Nanobody against an alphaproteobacterial HPt domain: working through the interface residue by residue

The target is an HPt domain-containing protein from Alphaproteobacteria, possibly one domain of a longer protein: MISWRCREDSMMLELQDLVQRLEATGRQILETPTQLDLHRDLLQLIHQISVLARAPDLPLFLRSGAKDIETSAVRVARTLEAPASPDLAEIVREMQASLEALRSAIERGRA
The binder is a 119-residue nanobody, numbered sequentially along the chain, and it starts as: EVQLVESGGGVVQPGGSLRLSCAASGSISSADIAAWYRQAPGKQRELVALIFKSGEINSADSVKGRFTISRVNAKDTVYLQMNSLRPEDTALYYCYMWIILGDGVAEYWGQGTLVTVSS

Predicted starting complex, target first:
């Protein structure tokens, strides 16, 4: 059938979905940072993005963007659980900047 | 340095039960995610069940109601209770642990323990 082309298109859709979900989670963290479900949700998203960051079938520029998101999202997760935290809002904004950069890269790769 | 040691695999009749255990050797923080995966001959490795450090669980539809993942965080130990086993459950079962470490993530895989369900 068309599984190899569908697989690449499927990974791109998964990456777009993860970007959207991470952006929404970032906004929720800024609004209600003490909600416990947010930390668990963030951990699940970090795990999913970390898999894509290591997927050999994903183009290098997208894998690199996914790795940047992994790094910044890990910092958000650690800040949420650590009692002596730096500026949470600035750390979330760094993750949001990485997400915006990856969204732009996805759109350019589709062009 | 960190190794995952699985135990509890074996040969069982359909309808039987097995309990798999997985312990981390060495010193690690409790994994943020622990899981069991399986791989049957000729098939891709698939997630069986996943458990967060908080205790929250996700399981594959094919094993819901029959398999239960659990963990003991203080011992870095993960279990898979498998009930009502079917021939389709025959596979090599892998323990998996994933942890946020420093500015990144680390993942660890066990070597696998074989489960054979045959009449």
């Amino acid at each position: 059938m068309i599984s190899w082309r569908c697989r690449e298109d499927s990974m791109m859709l998964e990456l777009q979905d993860l970007v959207q979900r991470l952006e929404a989670t970032g906004r929720q963290i800024l609004e209600t940072p003490t909600q416990l479900d947010l930390h668990r949700d963030l951990l699940q998203l970090i795990h999913q993005i970390s898999v894509l960051a290591r997927a050999p079938d994903l183009p290098l520029f997208l894998r690199s963007g996914a790795k940047d998101i992994e790094t910044s999202a890990v910092r958000v997760a650690r800040t949420l659980e650590a009692p002596a935290s730096p500026d949470l809002a600035e750390i979330v904004r760094e993750m949001q900047a990485s997400l915006e950069a990856l969204r732009s890269a996805i759109e350019r790769g589709r062009a | 340095e960190v190794q995952l040691v699985e135990s509890g695999g074996g040969v069982v009749q359909p309808g039987g039960s097995l309990r798999l255990s997985c312990a981390a050797s060495g010193s690690i923080s409790s994994a943020d995610i622990a899981a069991w995966y399986r791989q049957a001959p000729g098939k891709q490795r698939e997630l069986v069940a996943l458990i967060f450090k908080s205790g929250e669980i996700n399981s594959a539809d094919s094993v819901k109601g029959r398999f239960t993942i659990s963990r003991v965080n203080a011992k870095d130990t993960v279990y898979l209770q498998m009930n009502s086993l079917r021939p389709e459950d025959t596979a090599l079962y892998y323990c998996y642990m994933w942890i946020i470490l420093g500015d990144g993530v680390a993942e660890y895989w066990g070597q696998g323990t074989l489960v054979t369900v045959s009449s």

HPt domains are best known for relaying phosphoryl groups in bacterial signalling. The surface in play here is mostly helical. It offers greasy side chains (target L43, I46, V74), polar ones (target Q44, H47, S50) and charged ones (target R40, R78, E70). In the starting design, binder I33 in CDR1 packs against target H47. In CDR2, binder F52 lies over target R40 and Q44, while E56 packs on R40 and forms a salt bridge with it. CDR3 supplies the rest: Y96 hydrogen-bonds to target H47, W98 packs on I46 and H47 and hydrogen-bonds to S50, I100 sits among L43, V74 and R78, the backbone of G102 hydrogen-bonds to R78, and V105 packs on E70. Binder D32 is near target E81, a pairing of like charges. The structures and the binding verdicts below are all computed, not measured: each verdict is a prediction that rests on how a modelled interface scores.

The first mutant carries I33S + E56P and is expected to reduce affinity sharply. In the template, binder I33 packs on target H47, and E56 both packs on and salt-bridges target R40. The model finds no reliable placement for the mutant, so there are no new contacts to read. A likely reason is that serine gives up greasy surface and proline gives up the negative charge facing R40, though the pair can't be split.

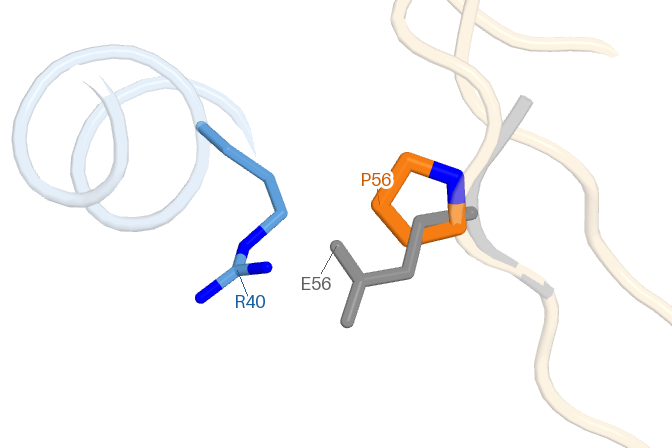
E56P in the binder, gray before and orange after, laid onto the earlier design's pose, with target R40 in blue. In every panel, a dashed line is a polar contact in that particular model; only those that persist from model to model count as bonds in the text.

Next is Y96W, one aromatic for another in CDR3. A sharp reduction in affinity is expected. Y96 hydrogen-bonds to target H47 in the template, and the mutant settles into no dependable pose. Tryptophan is larger and lacks tyrosine's hydroxyl, so either the added bulk or the altered polarity may be the problem.

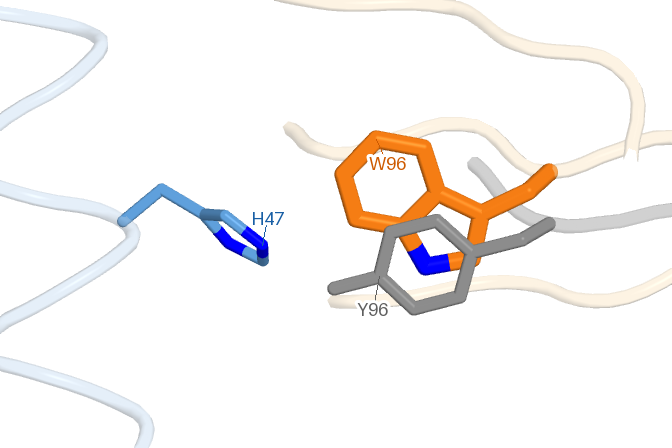
Y96W in the binder, with target H47.

The W98V + I100V mutant trims two CDR3 side chains at once, and it too is expected to reduce affinity by a wide margin. W98 covers target I46 and H47 and hydrogen-bonds to S50; I100 packs on target L43, V74 and R78. With both cut to valine, the predicted pose is lost. Missing greasy surface is the probable cause, with W98V the larger cut, but the two mutations are not separated here.

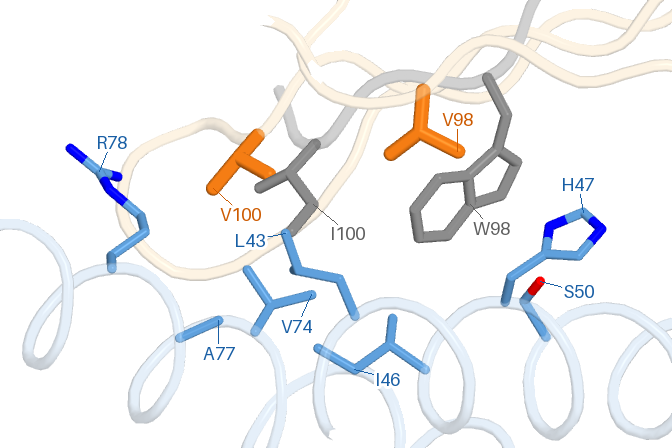
W98V and I100V in the binder, with target L43, I46, H47, S50, V74, A77 and R78.

D32F swaps an acid for a large aromatic in CDR1. The prediction is again a large loss of affinity. On charge alone this is surprising, since D32 sits near target E81 and removing a like charge might be thought to help. The mutant has no trustworthy pose, so the contacts don't explain the result; phenylalanine's size may be what the site can't accept.

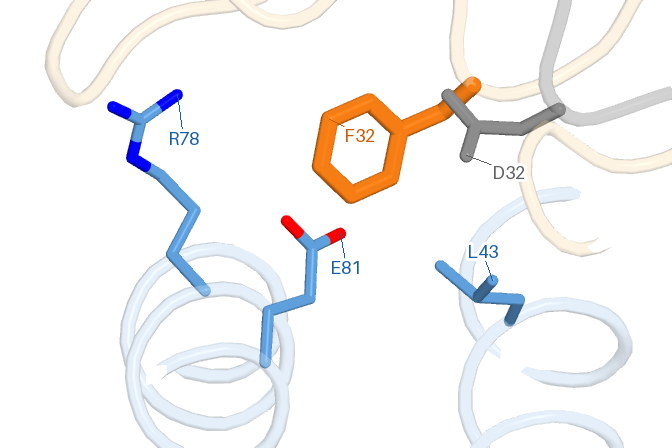
D32F in the binder, with target L43, R78 and E81.

The I99L + G102Y mutant changes two neighbouring parts of CDR3, and it is expected to enhance affinity. Position 99 has no steady target contact before or after. At 102, the glycine's backbone hydrogen bond to target R78 gives way to a light touch of the tyrosine on V74 and R78. That is a modest exchange, and it doesn't account for the gain or show which mutation matters. Both are carried forward in the template.

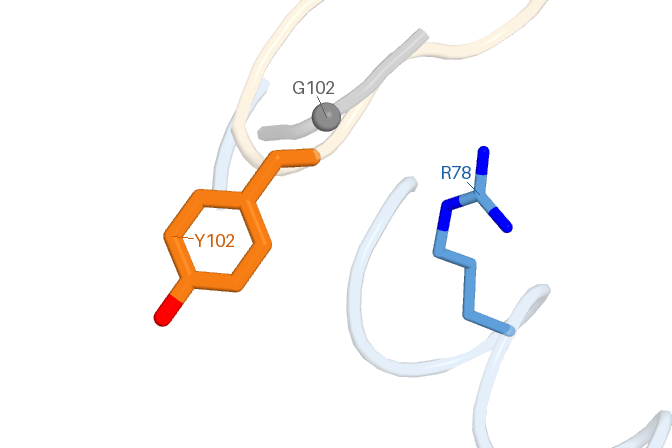
G102Y in the binder, with target R78.

On this new template, E56K + W98Y is expected to cut affinity heavily. E56 packs on and salt-bridges target R40, and W98 packs on target I46 and H47. The mutant's pose can't be relied on. Lysine would put a positive charge where the template pairs a negative one with R40, which plausibly hurts, and tyrosine is smaller than tryptophan. How much each contributes is unknown.

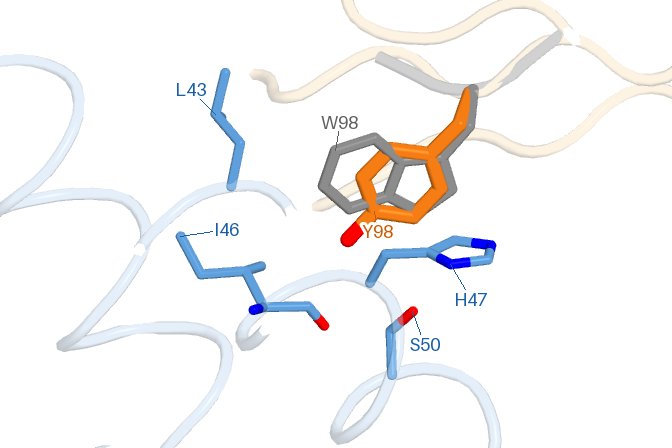
W98Y in the binder, laid onto the earlier design's pose, with target L43, I46, H47 and S50.

V105Y, late in CDR3, is likewise expected to reduce affinity strongly. In the template, V105 is a compact side chain packed on target E70. The tyrosine mutant gives no settled pose. The simplest inference is size: a much larger ring may not fit where valine does.

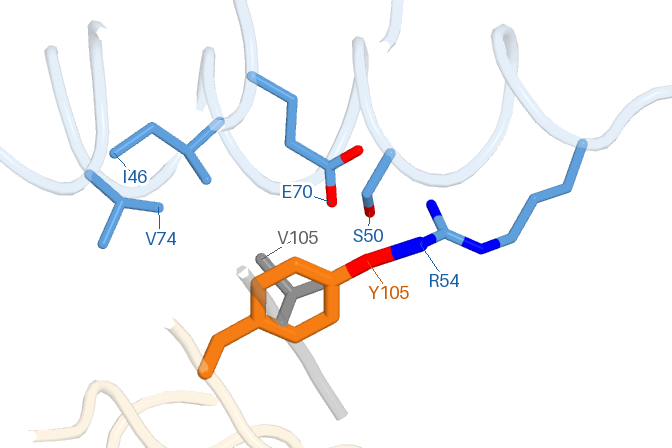
V105Y in the binder, with target I46, S50, R54, E70 and V74.

F52I, in CDR2, keeps a greasy side chain but drops the ring. It is expected to reduce affinity, though less drastically than V105Y. F52 packs on both target R40 and Q44, while I52 holds only Q44. The smaller, non-aromatic side chain probably covers too little to keep R40.

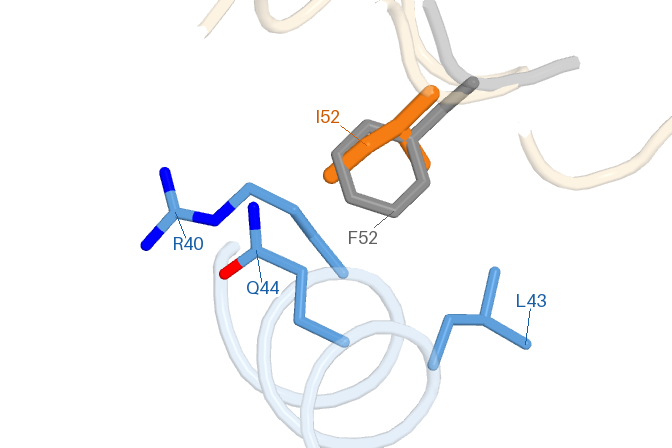
F52I in the binder, with target R40, L43 and Q44.

F52E takes the same position from greasy to acidic, and a reduction in affinity is predicted here as well. E52 packs on target Q44 and hydrogen-bonds to it, but contact with target R40 is gone. Elsewhere, binder W98 gains packing on target S50, E56 loses its packing on R40, and D32 is no longer close to E81. One new hydrogen bond apparently doesn't make up for the lost aromatic surface.

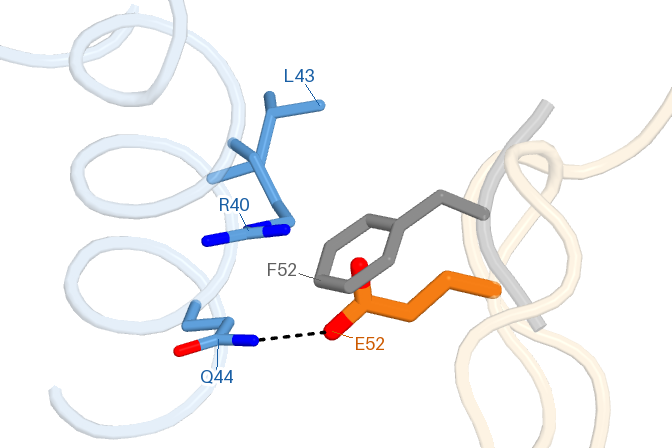
F52E in the binder, with target R40, L43 and Q44.

V105I adds a single carbon to the side chain at 105. Affinity is expected to drop, by a plain rather than a large margin. The isoleucine still packs on target E70 just as the valine does, so the listed contacts don't explain the loss. Slight crowding is a reasonable guess, since the larger tyrosine does worse at the same position.

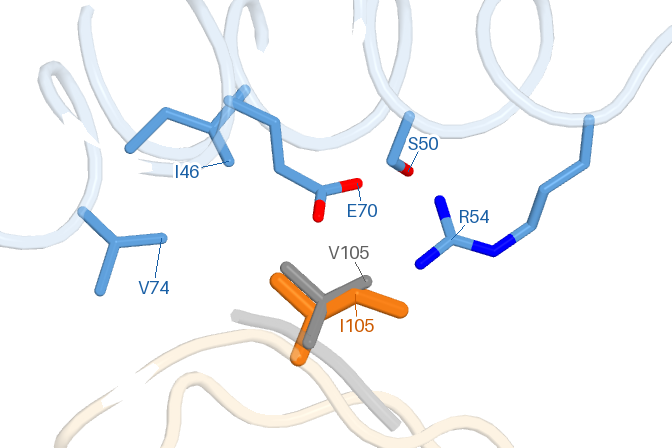
V105I in the binder, with target I46, S50, R54, E70 and V74.

With I100F, an aromatic ring replaces a branched greasy side chain, and the model expects much weaker binding. In this template I100 packs on target L43, V74, A77 and R78. The mutant has no dependable pose. Phenylalanine is greasy too, so greasiness alone isn't enough here; its larger, flat ring may not suit the space isoleucine fills.

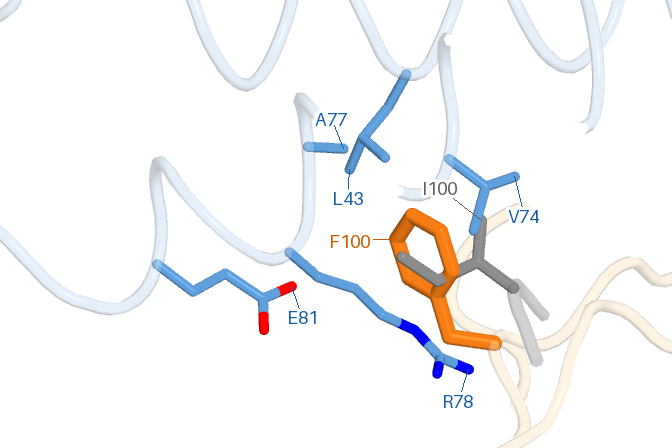
I100F in the binder, with target L43, V74, A77, R78 and E81.

Y96R + Y102V alters two CDR3 tyrosines together. A severe loss of affinity is expected. Y96 both packs on and hydrogen-bonds to target H47, whereas Y102 only grazes target V74 and R78. No believable pose emerges for the mutant. Trading the ring at 96 for a charged, flexible chain is the likelier source of trouble, given how little Y102 touches, but the pairing leaves that open.

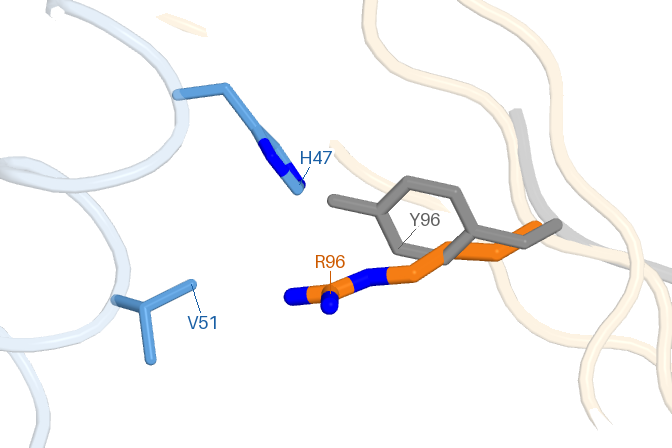
Y96R in the binder, laid onto the earlier design's pose, with target H47 and V51.

Y102K + E107S again pairs two CDR3 mutations, and this mutant is expected to enhance affinity substantially. K102 lightly touches target R78, and S107 lightly touches target R54, which E107 didn't contact steadily. Simple charge pairing doesn't explain this, because lysine approaches an arginine and the lost glutamate was the natural partner for one. The clearer changes lie elsewhere: binder Y37 and N58 gain hydrogen bonds to target H47 and Q44, and L50 packs on Q44, while Y96 loses its hydrogen bond to H47 and D32 is no longer near E81. The benefit may come from this resettling, and it can't be assigned to either mutation. Both join the template.

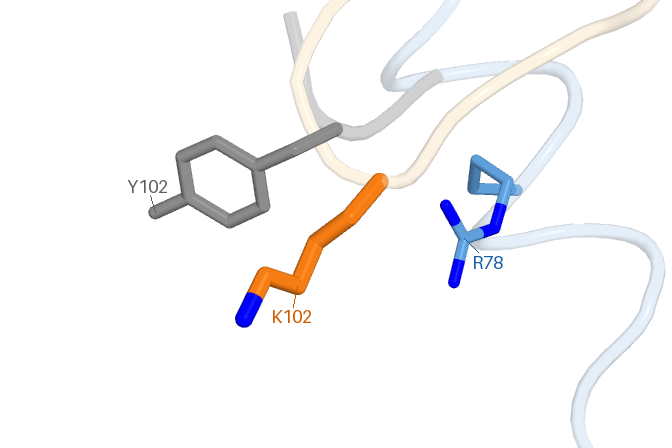
Y102K in the binder, with target R78.

A34V adds a little greasy bulk in CDR1, and it is expected to enhance affinity. Neither the alanine nor the valine has a steady target contact. What changes is binder Y37, which now packs on target H47. The effect therefore looks indirect, perhaps through slightly fuller packing inside the binder. The template now includes A34V.

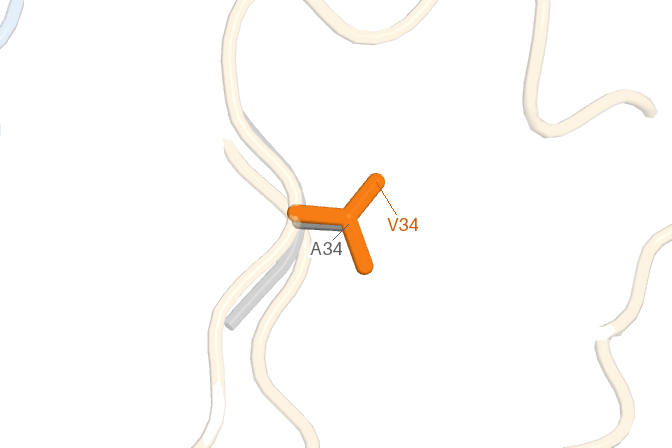
A34V in the binder, with no target residue close enough to be drawn.

E56T + W98M is expected to reduce affinity severely. T56 still packs on target R40 but loses the salt bridge, along with the like-charge closeness to target D37. M98 keeps target I46 and H47 but gives up L43, S50 and the hydrogen bond to S50. Binder F52 gains packing on L43, while Y37 loses V51 and Q44 loses M11 and its hydrogen bond to E14. Lost charge pairing and lost aromatic surface both fit the result, and this mutant doesn't separate them.

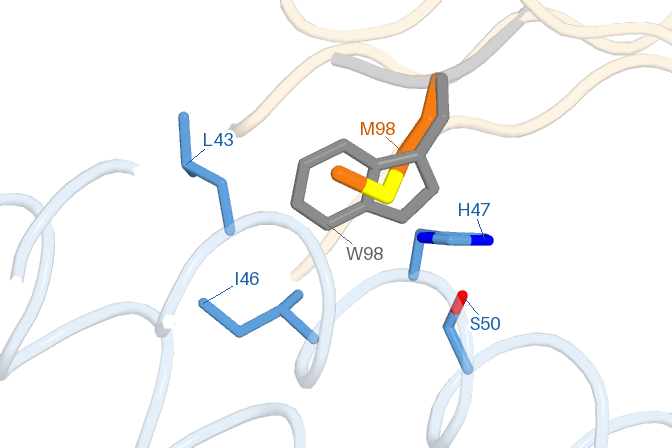
W98M in the binder, with target L43, I46, H47 and S50.

Y96I tests a greasy side chain without a ring, and a large drop in affinity is predicted. In the template, Y96 packs on target H47 and V51. The isoleucine only skims H47, and the whole binder adopts a different pose. Greasiness by itself seems unable to stand in for the aromatic ring.

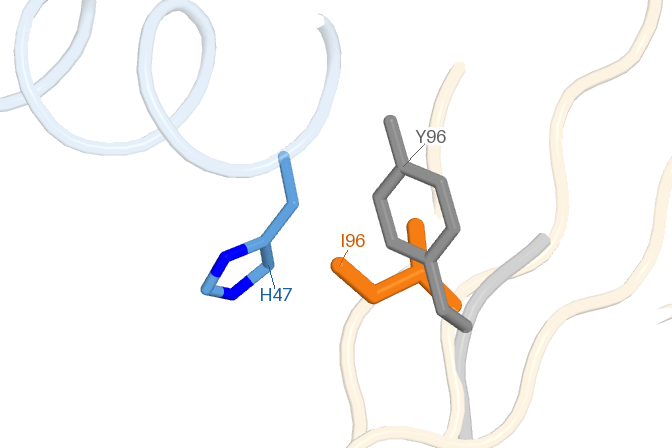
Y96I in the binder, the old binder laid onto the new pose, with target H47.

W98M on its own is expected to reduce affinity, but less than it does alongside E56T. M98 again keeps target I46 and H47 and loses L43, S50 and the hydrogen bond. Small gains appear, with binder L47 on H47 and I100 on I46, against losses of I33 on L43, Y37 on V51 and F52 on Q44. Methionine probably offers too little surface to replace the tryptophan. The comparison also suggests that E56T does harm of its own.

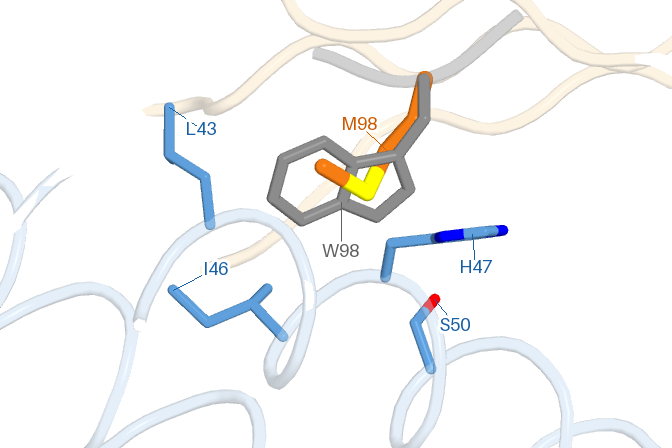
W98M as a single mutation in the binder, with target L43, I46, H47 and S50.

D32T + Y96G is expected to reduce affinity, by a plain margin. T32 gains packing on target L43, whereas G96 has no steady contact where Y96 packed on H47 and V51. Binder L47 picks up target Q48, but Y37 loses V51, Q44 loses its hydrogen bond to S10, and I100 loses R78. The missing side chain at 96 is the likely cost, one that the new threonine contact doesn't cover.

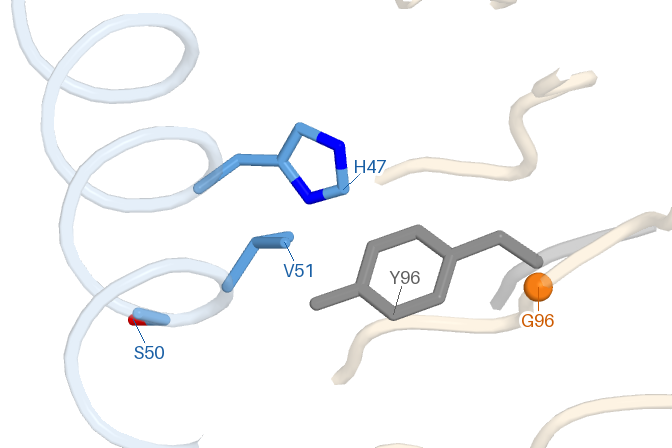
Y96G in the binder, with target H47, S50 and V51.

Y96D + L101F is expected to reduce affinity by a large margin. D96 hydrogen-bonds to target H47 but no longer packs on H47 or V51. F101 lightly touches target V74 and R78, exactly as L101 does. Binder Q44 also loses M11, W98 loses L43, and E56 is no longer near D37. A polar link to H47 seems a poor substitute for the ring, though L101F can't be cleared of blame.

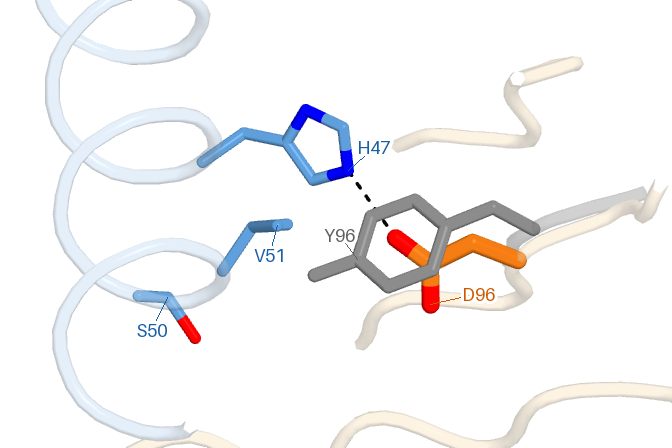
Y96D in the binder, with target H47, S50 and V51.

That leaves the A34V mutant as the overall best. It differs from the start by A34V, I99L, G102K and E107S, is expected to bind far more strongly than the starting design, and has a confidently modelled interface: EVQLVESGGGVVQPGGSLRLSCAASGSISSADIVAWYRQAPGKQRELVALIFKSGEINSADSVKGRFTISRVNAKDTVYLQMNSLRPEDTALYYCYMWLILKDGVASYWGQGTLVTVSS

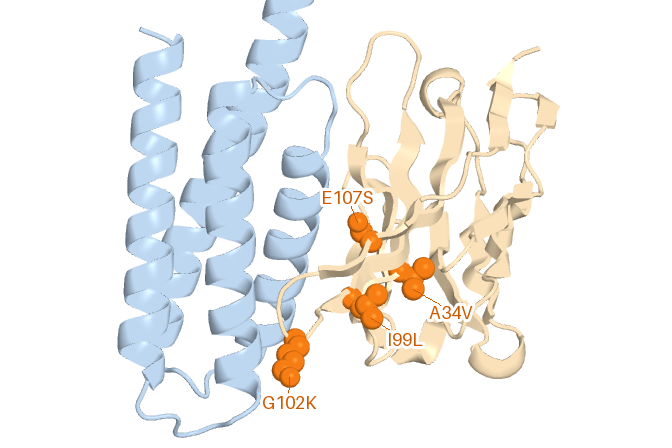
The whole final complex, target in pale blue and binder in pale orange, with the side chains that differ from the start as orange spheres.

What does this target want from a binder? The predictions favor a tyrosine at binder 96, against target H47 and V51. Tryptophan and isoleucine fail there alone, and arginine, glycine and aspartate fail in company, so neither greasiness nor a hydrogen bond seems sufficient. Binder 98 wants tryptophan's broad surface over target L43, I46, H47 and S50; methionine loses on its own, and valine and tyrosine lose in pairs. Binder 100 favors isoleucine among target L43, V74 and R78, with phenylalanine clearly disfavored and valine tried only beside another mutation. Binder 52 wants an aromatic ring over target R40 and Q44, since both isoleucine and glutamate let go of R40. Binder 105 should stay as small as valine beside target E70.

At binder 56, keep the negative charge facing target R40. Every replacement tried there loses, though always with a partner mutation. Keeping I33 greasy against target L43 and H47 is sensible, but its only test is also a paired one. At binder 32, avoid phenylalanine; threonine remains unresolved. The gains come from positions with little or no direct contact: valine at 34, tested alone, and the pairs at 99 with 102 and at 102 with 107, whose individual shares are unknown. The predictions favor leaving the main contact residues alone and looking for improvement around them, where small changes may let binder Y37, L50 and N58 settle better on target H47 and Q44.